Mutating a minibinder against mannosyl-glycoprotein endo-beta-N-acetylglucosaminidase

The target is mannosyl-glycoprotein endo-beta-N-acetylglucosaminidase from Cytophagales.

Target sequence: MFGLTVLSGLIAFSQTVIAQTSKKAAASGLAKKASEKRPPVFPTFQSEAQLRQAVYDSAATFVGKTEKTNQNDGAWIAAINRFNHLPKNAHYCASAFYYVHAINGVKLPVVGVGMVRSYFSQAKNIIYKRNGRGNQRIGKKPGRMDAVSIFASHVEGIAQDRYDPDEDDRVKCIGFNTTGGKGTKGGCYINYRRTAEIKMIANWITPYFTSLQSTSI

Starting minibinder sequence: MSEEEKEEEKDRLEDEAEDRYFRLMVAALKDPSKEKYEEILRVLERAKKEGILSPENVKQHKYLVNYQWEGVEKGEYDPKNNNFFGLLEEE

Backbone model:
Amino acid sequence: MFGLTVLSGLIAFSQTVIAQTSKKAAASGLAKKASEKRPPVFPTFQSEAQLRQAVYDSAATFVGKTEKTNQNDGAWIAAINRFNHLPKNAHYCASAFYYVHAINGVKLPVVGVGMVRSYFSQAKNIIYKRNGRGNQRIGKKPGRMDAVSIFASHVEGIAQDRYDPDEDDRVKCIGFNTTGGKGTKGGCYINYRRTAEIKMIANWITPYFTSLQSTSI
Amino acid sequence: MSEEEKEEEKDRLEDEAEDRYFRLMVAALKDPSKEKYEEILRVLERAKKEGILSPENVKQHKYLVNYQWEGVEKGEYDPKNNNFFGLLEEE
Repeated sequence: MFGLTVLSGLIAFSQTVIAQTSKKAAASGLAKKASEKRPPVFPTFQSEAQLRQAVYDSAATFVGKTEKTNQNDGAWIAAINRFNHLPKNAHYCASAFYYVHAINGVKLPVVGVGMVRSYFSQAKNIIYKRNGRGNQRIGKKPGRMDAVSIFASHVEGIAQDRYDPDEDDRVKCIGFNTTGGKGTKGGCYINYRRTAEIKMIANWITPYFTSLQSTSI
Repeated sequence: MSEEEKEEEKDRLEDEAEDRYFRLMVAALKDPSKEKYEEILRVLERAKKEGILSPENVKQHKYLVNYQWEGVEKGEYDPKNNNFFGLLEEE
């Protein structure tokens, strides 16, 4: 079941042509590369808004996909969890949230990507707290694919370009490991969430986008 | 104690237990040891027995904990080379 090693190692080795001459360094380089995970190759985004839209679009390709038996099962769920080094039937709202960022080259700097609380554990990224104060230094209202903490242990991404929790009573969110309403199977859905239900909102994208641009050489 | 106050206390205890599980799991992910994983399992079992965390939540948490420890035992988990940690490898 563990496919992560197979995906990384096999693809890397299958594309390498080993020179036969004095190139024992090639074999050494392959071993070194096999132990070092490359950062995702990411497209060059012209703006943060374009990056946010790309991440959302990736998540949106999953809308309507469902669990096979409502037990976190299905090949698409297992693939997401395997990408993140998680067991195939783990709760996947956080894992999928990370995945749609990662396949766009957006490597969120969280520890434990499959745990919901990872996205809400750093005060500098919390831009909204119900019954509290968010960090104002980022200087942006919540926006597309900011992380939303809902229910006891659930994370979703904002599915609209602007949201003001001080003025709006609801927001569209794209979420995994949830339902689309009564009688629906668990899966990926877009739902309206009431502002009163939102505990925190975290902006990981603005600092990441800024950092990514500053590291371009 | 009113019913509203009892419900608020239950919510607070649940949040504290989830936060404690999270912090212990992060520490184990960064620097794994059998002792850390065993402590996580004990904390989860106690939270279940006290009615603070639901049996279903505890089952899912244990599923993740046991999976990660199994990877450590097999030598398949390396905190420095696992995307799991992202940019948070330094202390």

All structures and binding effects described here are computed predictions, and none has been measured in an experiment.

1. Problem: What happens when the binder's first helix takes the mutation Y to D at position 21? Solution: The mutant is predicted to bind worse, so the starting sequence remains the working design. Y21 only grazes the target's M115, while D21 has no stable partner and the binder shifts its position. So small a contact explains little; the ring may support the binder's own structure, and aspartate is also a poor helix former.

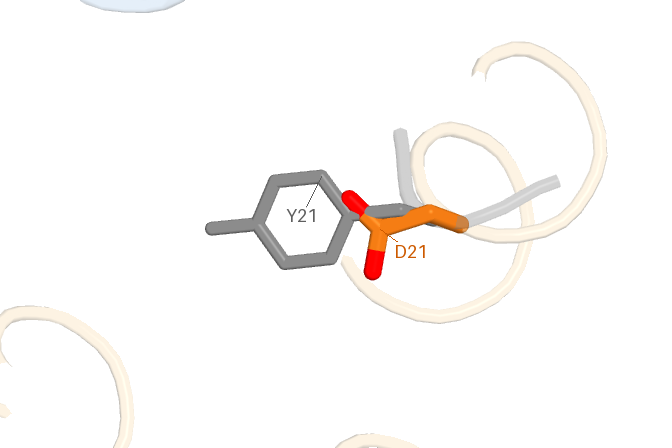
Y to D at position 21, with the old side chain gray and the new one orange; target residues, blue in other close-ups, are too distant to be drawn. Each close-up shows one of several predicted models, with close polar atoms joined by dashes; some don't hold up in repeat predictions, and the text doesn't count them.

2. Problem: Does a longer acid in the same helix, D to E at position 15, make a difference? Solution: The mutant scores about level with the working design and is not kept. D15 forms a salt bridge with the target's R117. E15 preserves it and also pairs with target K199, while binder L64 gains contact with target M115. Extra salt bridges need not pay, perhaps because exposed charges are already well served by water.

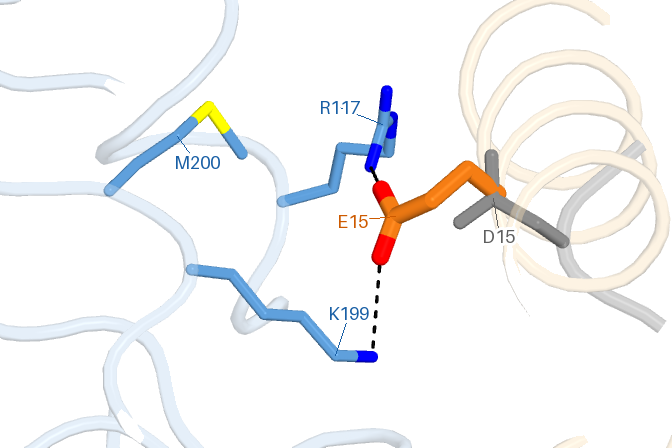
D to E at position 15, with target residues R117, K199 and M200.

3. Problem: How does the binder's loop respond to F to K at position 84? Solution: This mutant outperforms the working design in silico and replaces it. F84 lies against target L86 and G112, with a hydrogen bond between its backbone and that of G112. K84 rests on target H85 instead, and binder L88 gains contact with target Y98 and V113. The benefit may come from a rearranged loop more than from the charge, since no salt bridge appears.

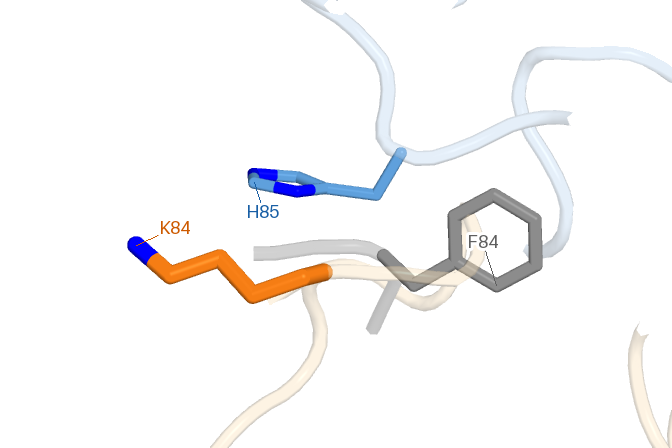
F to K at position 84, beside the target's H85.

4. Problem: With K84 in place, what follows from N to P at position 82? Solution: The modelled interaction gets stronger, and the mutation is carried forward. N82 has no lasting target contact at this stage, whereas P82 sits against target V111 and makes a backbone hydrogen bond with G112. Binder N83 now meets target V113, while L88 leaves Y98 and V113. Proline restricts the backbone, so it plausibly holds the loop in a shape that suits this nonpolar stretch.

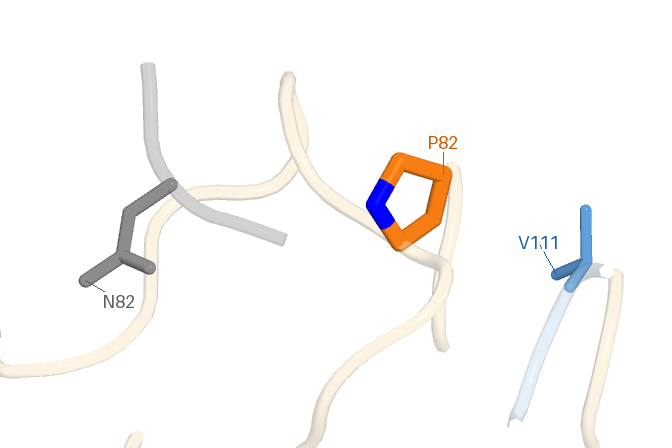
N to P at position 82, beside the target's V111.

5. Problem: What does a larger hydrophobic residue do in the first helix, with M to W at position 25? Solution: The mutant scores far below the working design and is dropped. M25 rests against target M115, and W25 touches both M115 and G112. The contacts alone do not explain the fall. One possibility is that flexible methionine fits a space that accommodates a broad, rigid indole poorly.

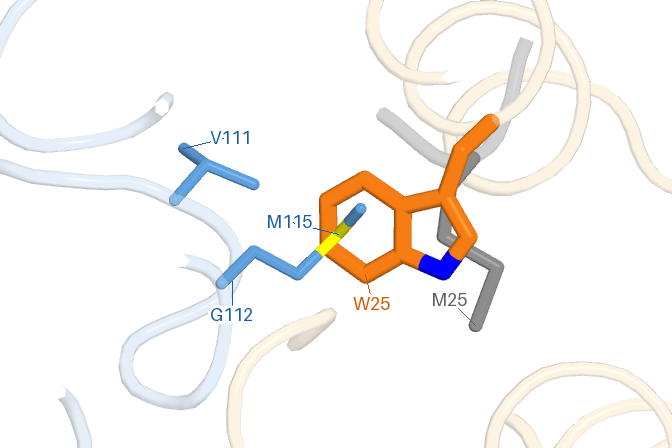
M to W at position 25, with target residues V111, G112 and M115.

6. Problem: What is the effect of removing a charge from the first helix, D to N at position 19? Solution: Predicted binding is essentially unchanged, and D19 stays. Its salt bridge with target R117 gives way to a hydrogen bond and packing from N19, while binder Y67 gains a hydrogen bond to the backbone of target H85. A neutral polar partner for R117 seems adequate at this position.

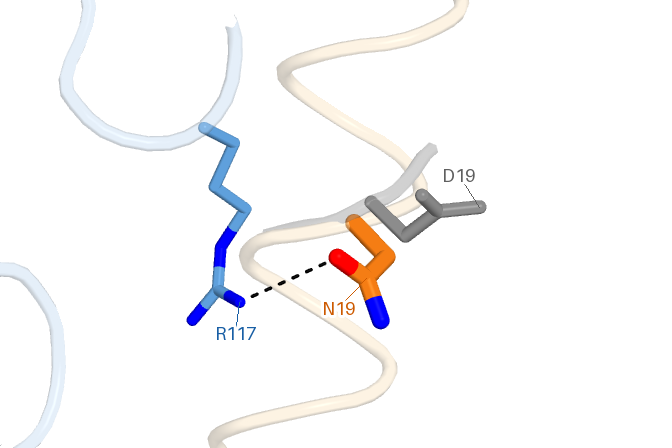
D to N at position 19, with the target's R117.

7. Problem: How does the third helix take L to P at position 64? Solution: The mutant is predicted to bind far worse, so L64 is retained. Leucine leans on target P87, but proline finds no steady contact and the binder moves. Binder Q60 loses its hydrogen bond to the backbone of target H91, and Y63 and Y67 leave target N89 and L86, respectively. Proline lacks the amide hydrogen that a helix needs, and probably distorts this whole binding face.

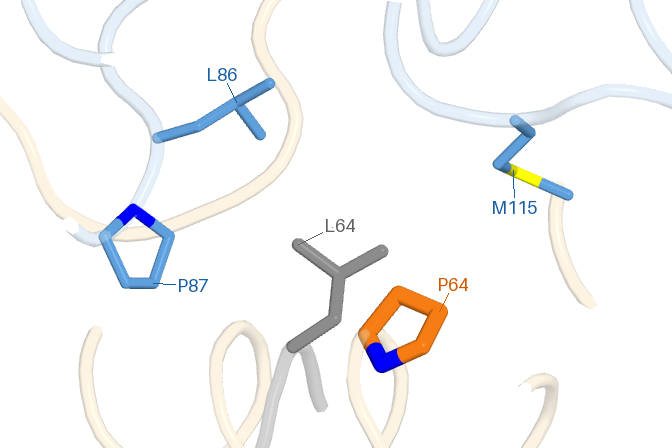
L to P at position 64, with target residues L86, P87 and M115.

8. Problem: What comes of combining Y to W at position 67, F to Q at position 85 and E to W at position 91? Solution: The mutant performs about the same in silico, and none of the mutations is kept. In the third helix, W67 covers target L86 and P87 as tyrosine does. In the loop, Q85 gives up the packing of F85 on target L86, G112 and M115, and only brushes H85, Y98 and K107. W91 reaches target F83, where E91 has no stable partner, and binder Q60 loses its bond to target H91. Gains and losses may cancel, but they cannot be separated here.

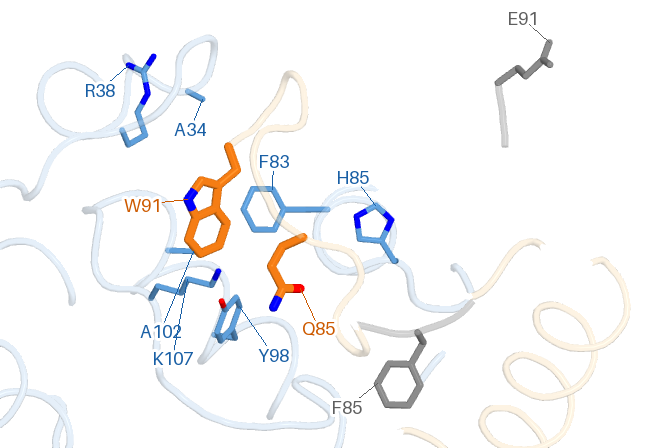
F to Q at position 85 and E to W at position 91, with target residues including F83, H85, Y98 and K107.

9. Problem: And what of H to K at position 61, F to M at position 85 and L to P at position 88 together? Solution: The mutant scores above the working design, and all three mutations are carried forward. K61, in the third helix, skims target S153, whereas H61 has no steady contact. In the loop, M85 only brushes target H85 and L86 in place of phenylalanine's firmer packing, and P88 gives up leucine's contact with H85. Binder Y67 gains a hydrogen bond to the H85 backbone. The loop may settle more comfortably, though no single mutation can take the credit.

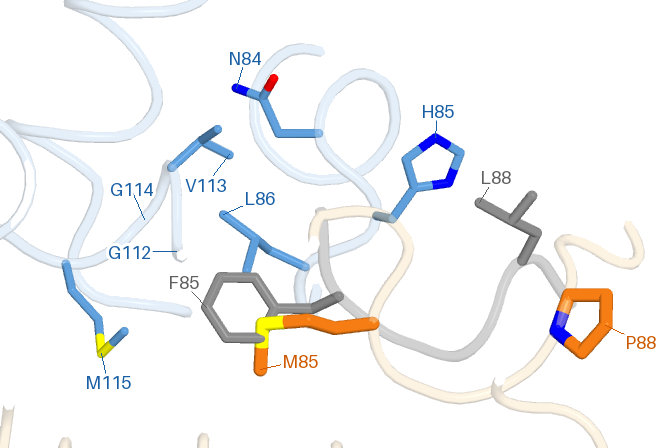
F to M at position 85 and L to P at position 88, with target residues including H85, L86, G112 and M115.

10. Problem: What does a charge reversal in the first helix, E to K at position 18, bring? Solution: The modelled interaction gets much weaker, and E18 stays. Glutamate lies against target R117, which lysine hardly reaches. The binder shifts, gaining contacts with target V111 and H85 but losing those from E14 to target A152 and Y63 to target N89, along with Q60's hydrogen bond. Repulsion between lysine and arginine is a likely cause, even though E18 makes no salt bridge.

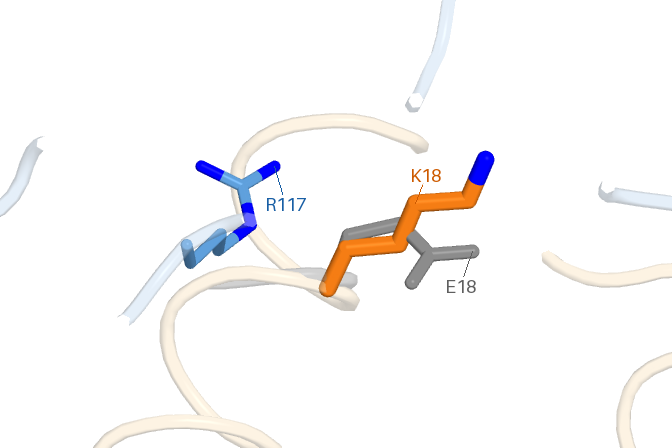
E to K at position 18, with the target's R117.

11. Problem: Does the choice of positive residue in the loop matter, as in K to R at position 84? Solution: The mutant underperforms in silico and is set aside. Like lysine, R84 rests on target H85, and it adds hydrogen bonds to H85 and the backbone of target F83. Despite further gains nearby, binder Y67 and N83 lose their bonds to the backbones of target H85 and G112. Arginine's new bonds may come at the expense of more useful ones.

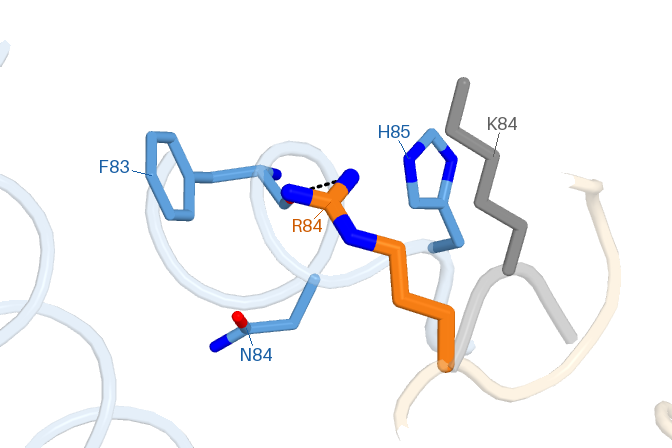
K to R at position 84, with target residues F83, N84 and H85.

12. Problem: How does L to K at position 29, late in the first helix, fare? Solution: The mutation is expected to hurt and is not adopted. L29 lightly touches target V111, G112 and M115. K29 presses more closely on G112 and M115, but the binder moves, taking L64 off target P87 and Y67 off target H85. A charge beside this nonpolar patch may be accommodated only by unseating the third helix.

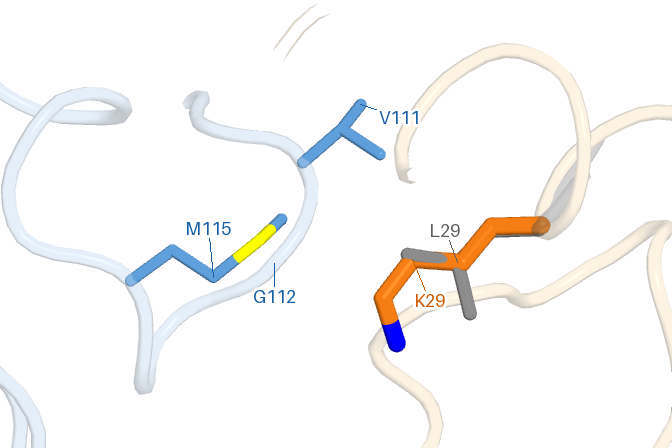
L to K at position 29, with target residues V111, G112 and M115.

13. Problem: What does an acid do in the loop, with M to E at position 85? Solution: The mutant scores below the working design, which keeps M85. Methionine only brushes target H85 and L86, while E85 meets target F83, hydrogen bonds to Y98 and forms a salt bridge with K107. Other contacts appear too, but binder P82 leaves target V111, E14 leaves target A152, and Y67 loses its bond to H85. Reaching the new partners may pull the loop from a better arrangement.

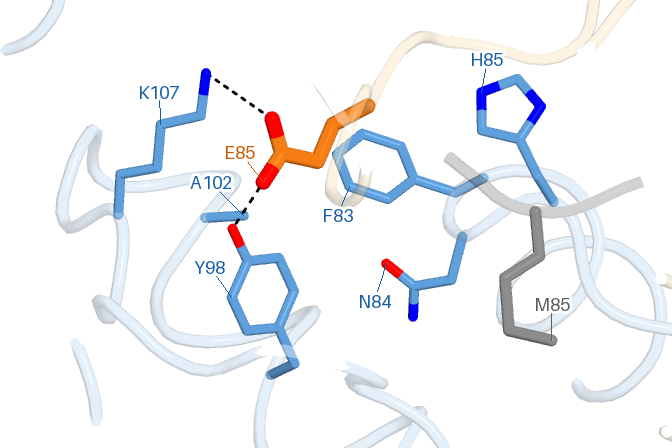
M to E at position 85, with target residues including F83, H85, Y98 and K107.

14. Problem: What happens with another loop proline, N to P at position 83? Solution: The mutant underperforms by a wide margin in silico and is discarded. N83 hydrogen bonds to the backbones of target V110 and G112 and lies against V113. P83 touches target H85 instead, and the binder shifts, with L64 leaving target P87 and Y67 leaving H85. Proline cannot donate hydrogen bonds, so the loop probably loses an anchor.

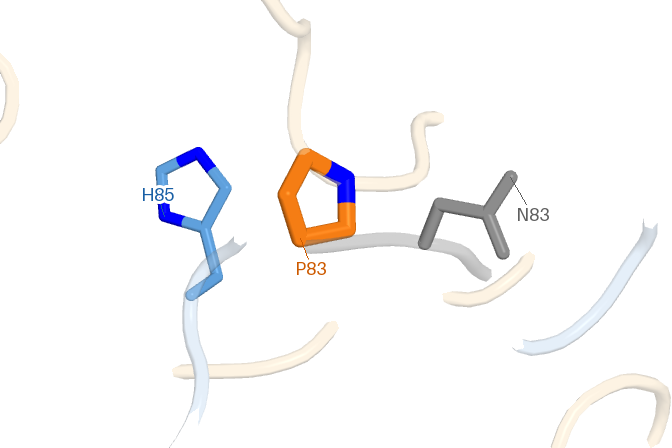
N to P at position 83, beside the target's H85.

15. Problem: What is the joint effect of F to L at position 22, V to F at position 26 and E to I at position 89? Solution: Predicted binding is far worse, and the working design stands. In the first helix, L22 keeps the contacts of F22 with target M115, R117 and S118 but loses S121. F26 packs against target V111, M115 and S121, where valine only grazes the first two. In the loop, I89 loses glutamate's contact with target R82. Binder D11 gains a salt bridge with target R130, but L64 and Y67 come away from P87 and H85. The redistributed bulk may disturb the third helix's fit, though the blame cannot be assigned to one mutation.

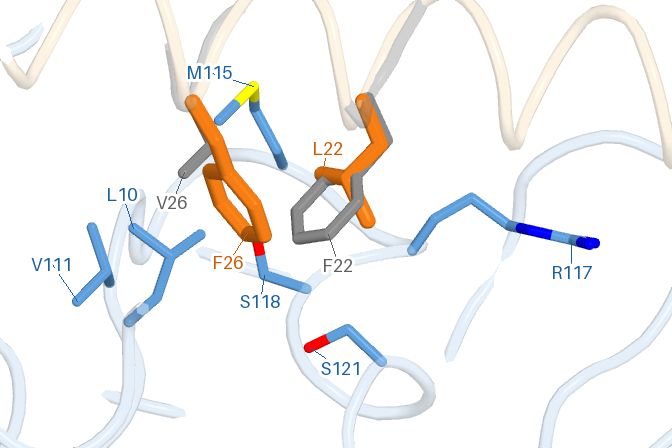
F to L at position 22 and V to F at position 26, with target residues including V111, M115, R117, S118 and S121.

16. Problem: Does K to R at position 30, in the first helix, change anything? Solution: The modelled interaction gets weaker, so K30 remains. Either side chain barely reaches target V111, which leaves the result without a local explanation. Elsewhere, binder P82 and N83 gain backbone hydrogen bonds, while the bonds from Y67 to target H85 and from N83 to target G112 disappear. The same losses accompany arginine at position 84, which suggests that they matter.

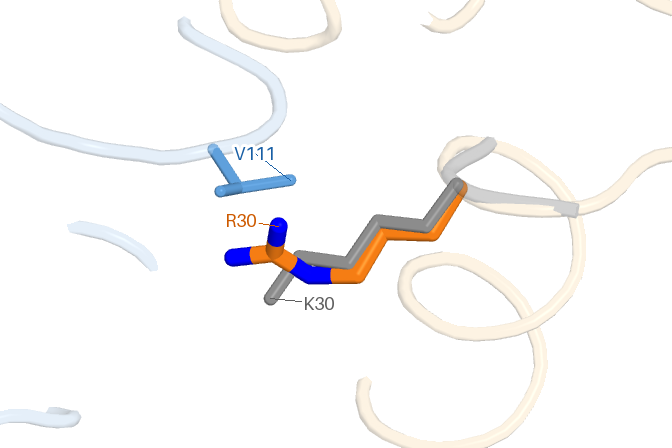
K to R at position 30, with the target's V111.

17. Problem: How does an aromatic ring fare in the loop, with N to Y at position 83? Solution: The mutant is predicted to bind worse, and N83 is kept. Y83 only skims target V110 through V113, without asparagine's hydrogen bonds. The binder shifts, bringing V26 onto target V111 and breaking the bond from Y67 to target H85. Taken with the proline result, this suggests that a small amide suits the target's exposed backbone here.

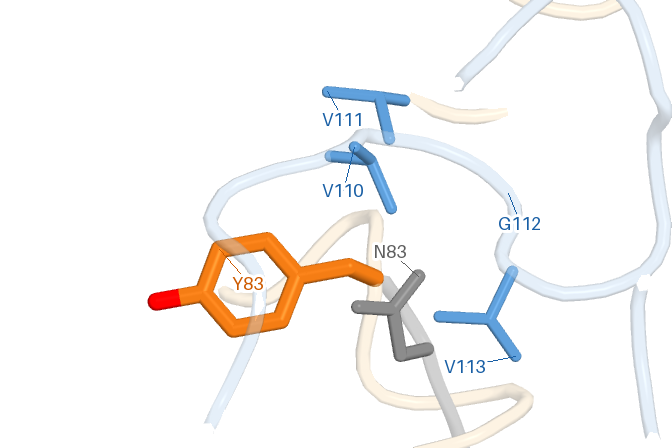
N to Y at position 83, with target residues V110, V111, G112 and V113.

The best design overall is mutant 9, which carries K61, P82, K84, M85 and P88 and is predicted to bind far better than the start, with a confidently modelled interface.

Final sequence: MSEEEKEEEKDRLEDEAEDRYFRLMVAALKDPSKEKYEEILRVLERAKKEGILSPENVKQKKYLVNYQWEGVEKGEYDPKNPNKMGLPEEE

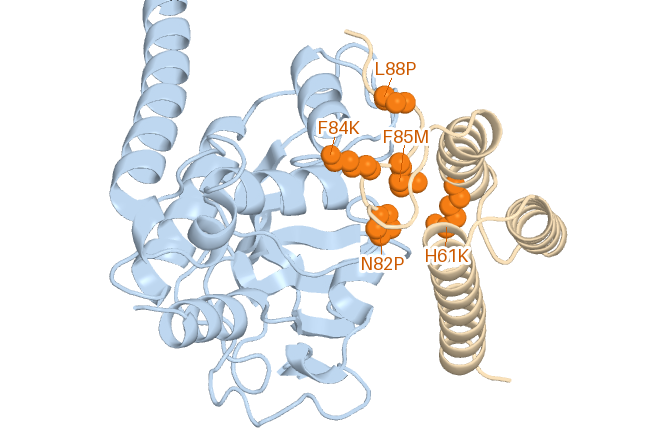
The final complex, with the target pale blue, the binder pale orange and the side chains that differ from the start as orange spheres.

What, then, does this target want from a binder? On the first helix, the predictions favor acidic or polar residues around target R117, supplied by D15, E18 and D19, with glutamate tolerated at 15 and asparagine at 19. Beside them, hydrophobic F22 and M25 cover target M115. They also favor an intact third helix, with Q60 bonding to the backbone of target H91, and Y63, L64 and an aromatic residue at 67 gathered around target P87. In the loop, they favor proline at 82 against target V111, asparagine at 83 for the backbones of target V110 and G112, and lysine at 84 against target H85. K61, M85 and P88 are supported only as a group.

The predictions argue most strongly against lysine at binder position 18, tryptophan at 25, proline at 64 or 83, and the combination of L22, F26 and I89. They also disfavor D21, K29, R30, Y83, R84 and E85. In general, they favor keeping both helices and the loop seated together over adding contacts at any one side chain.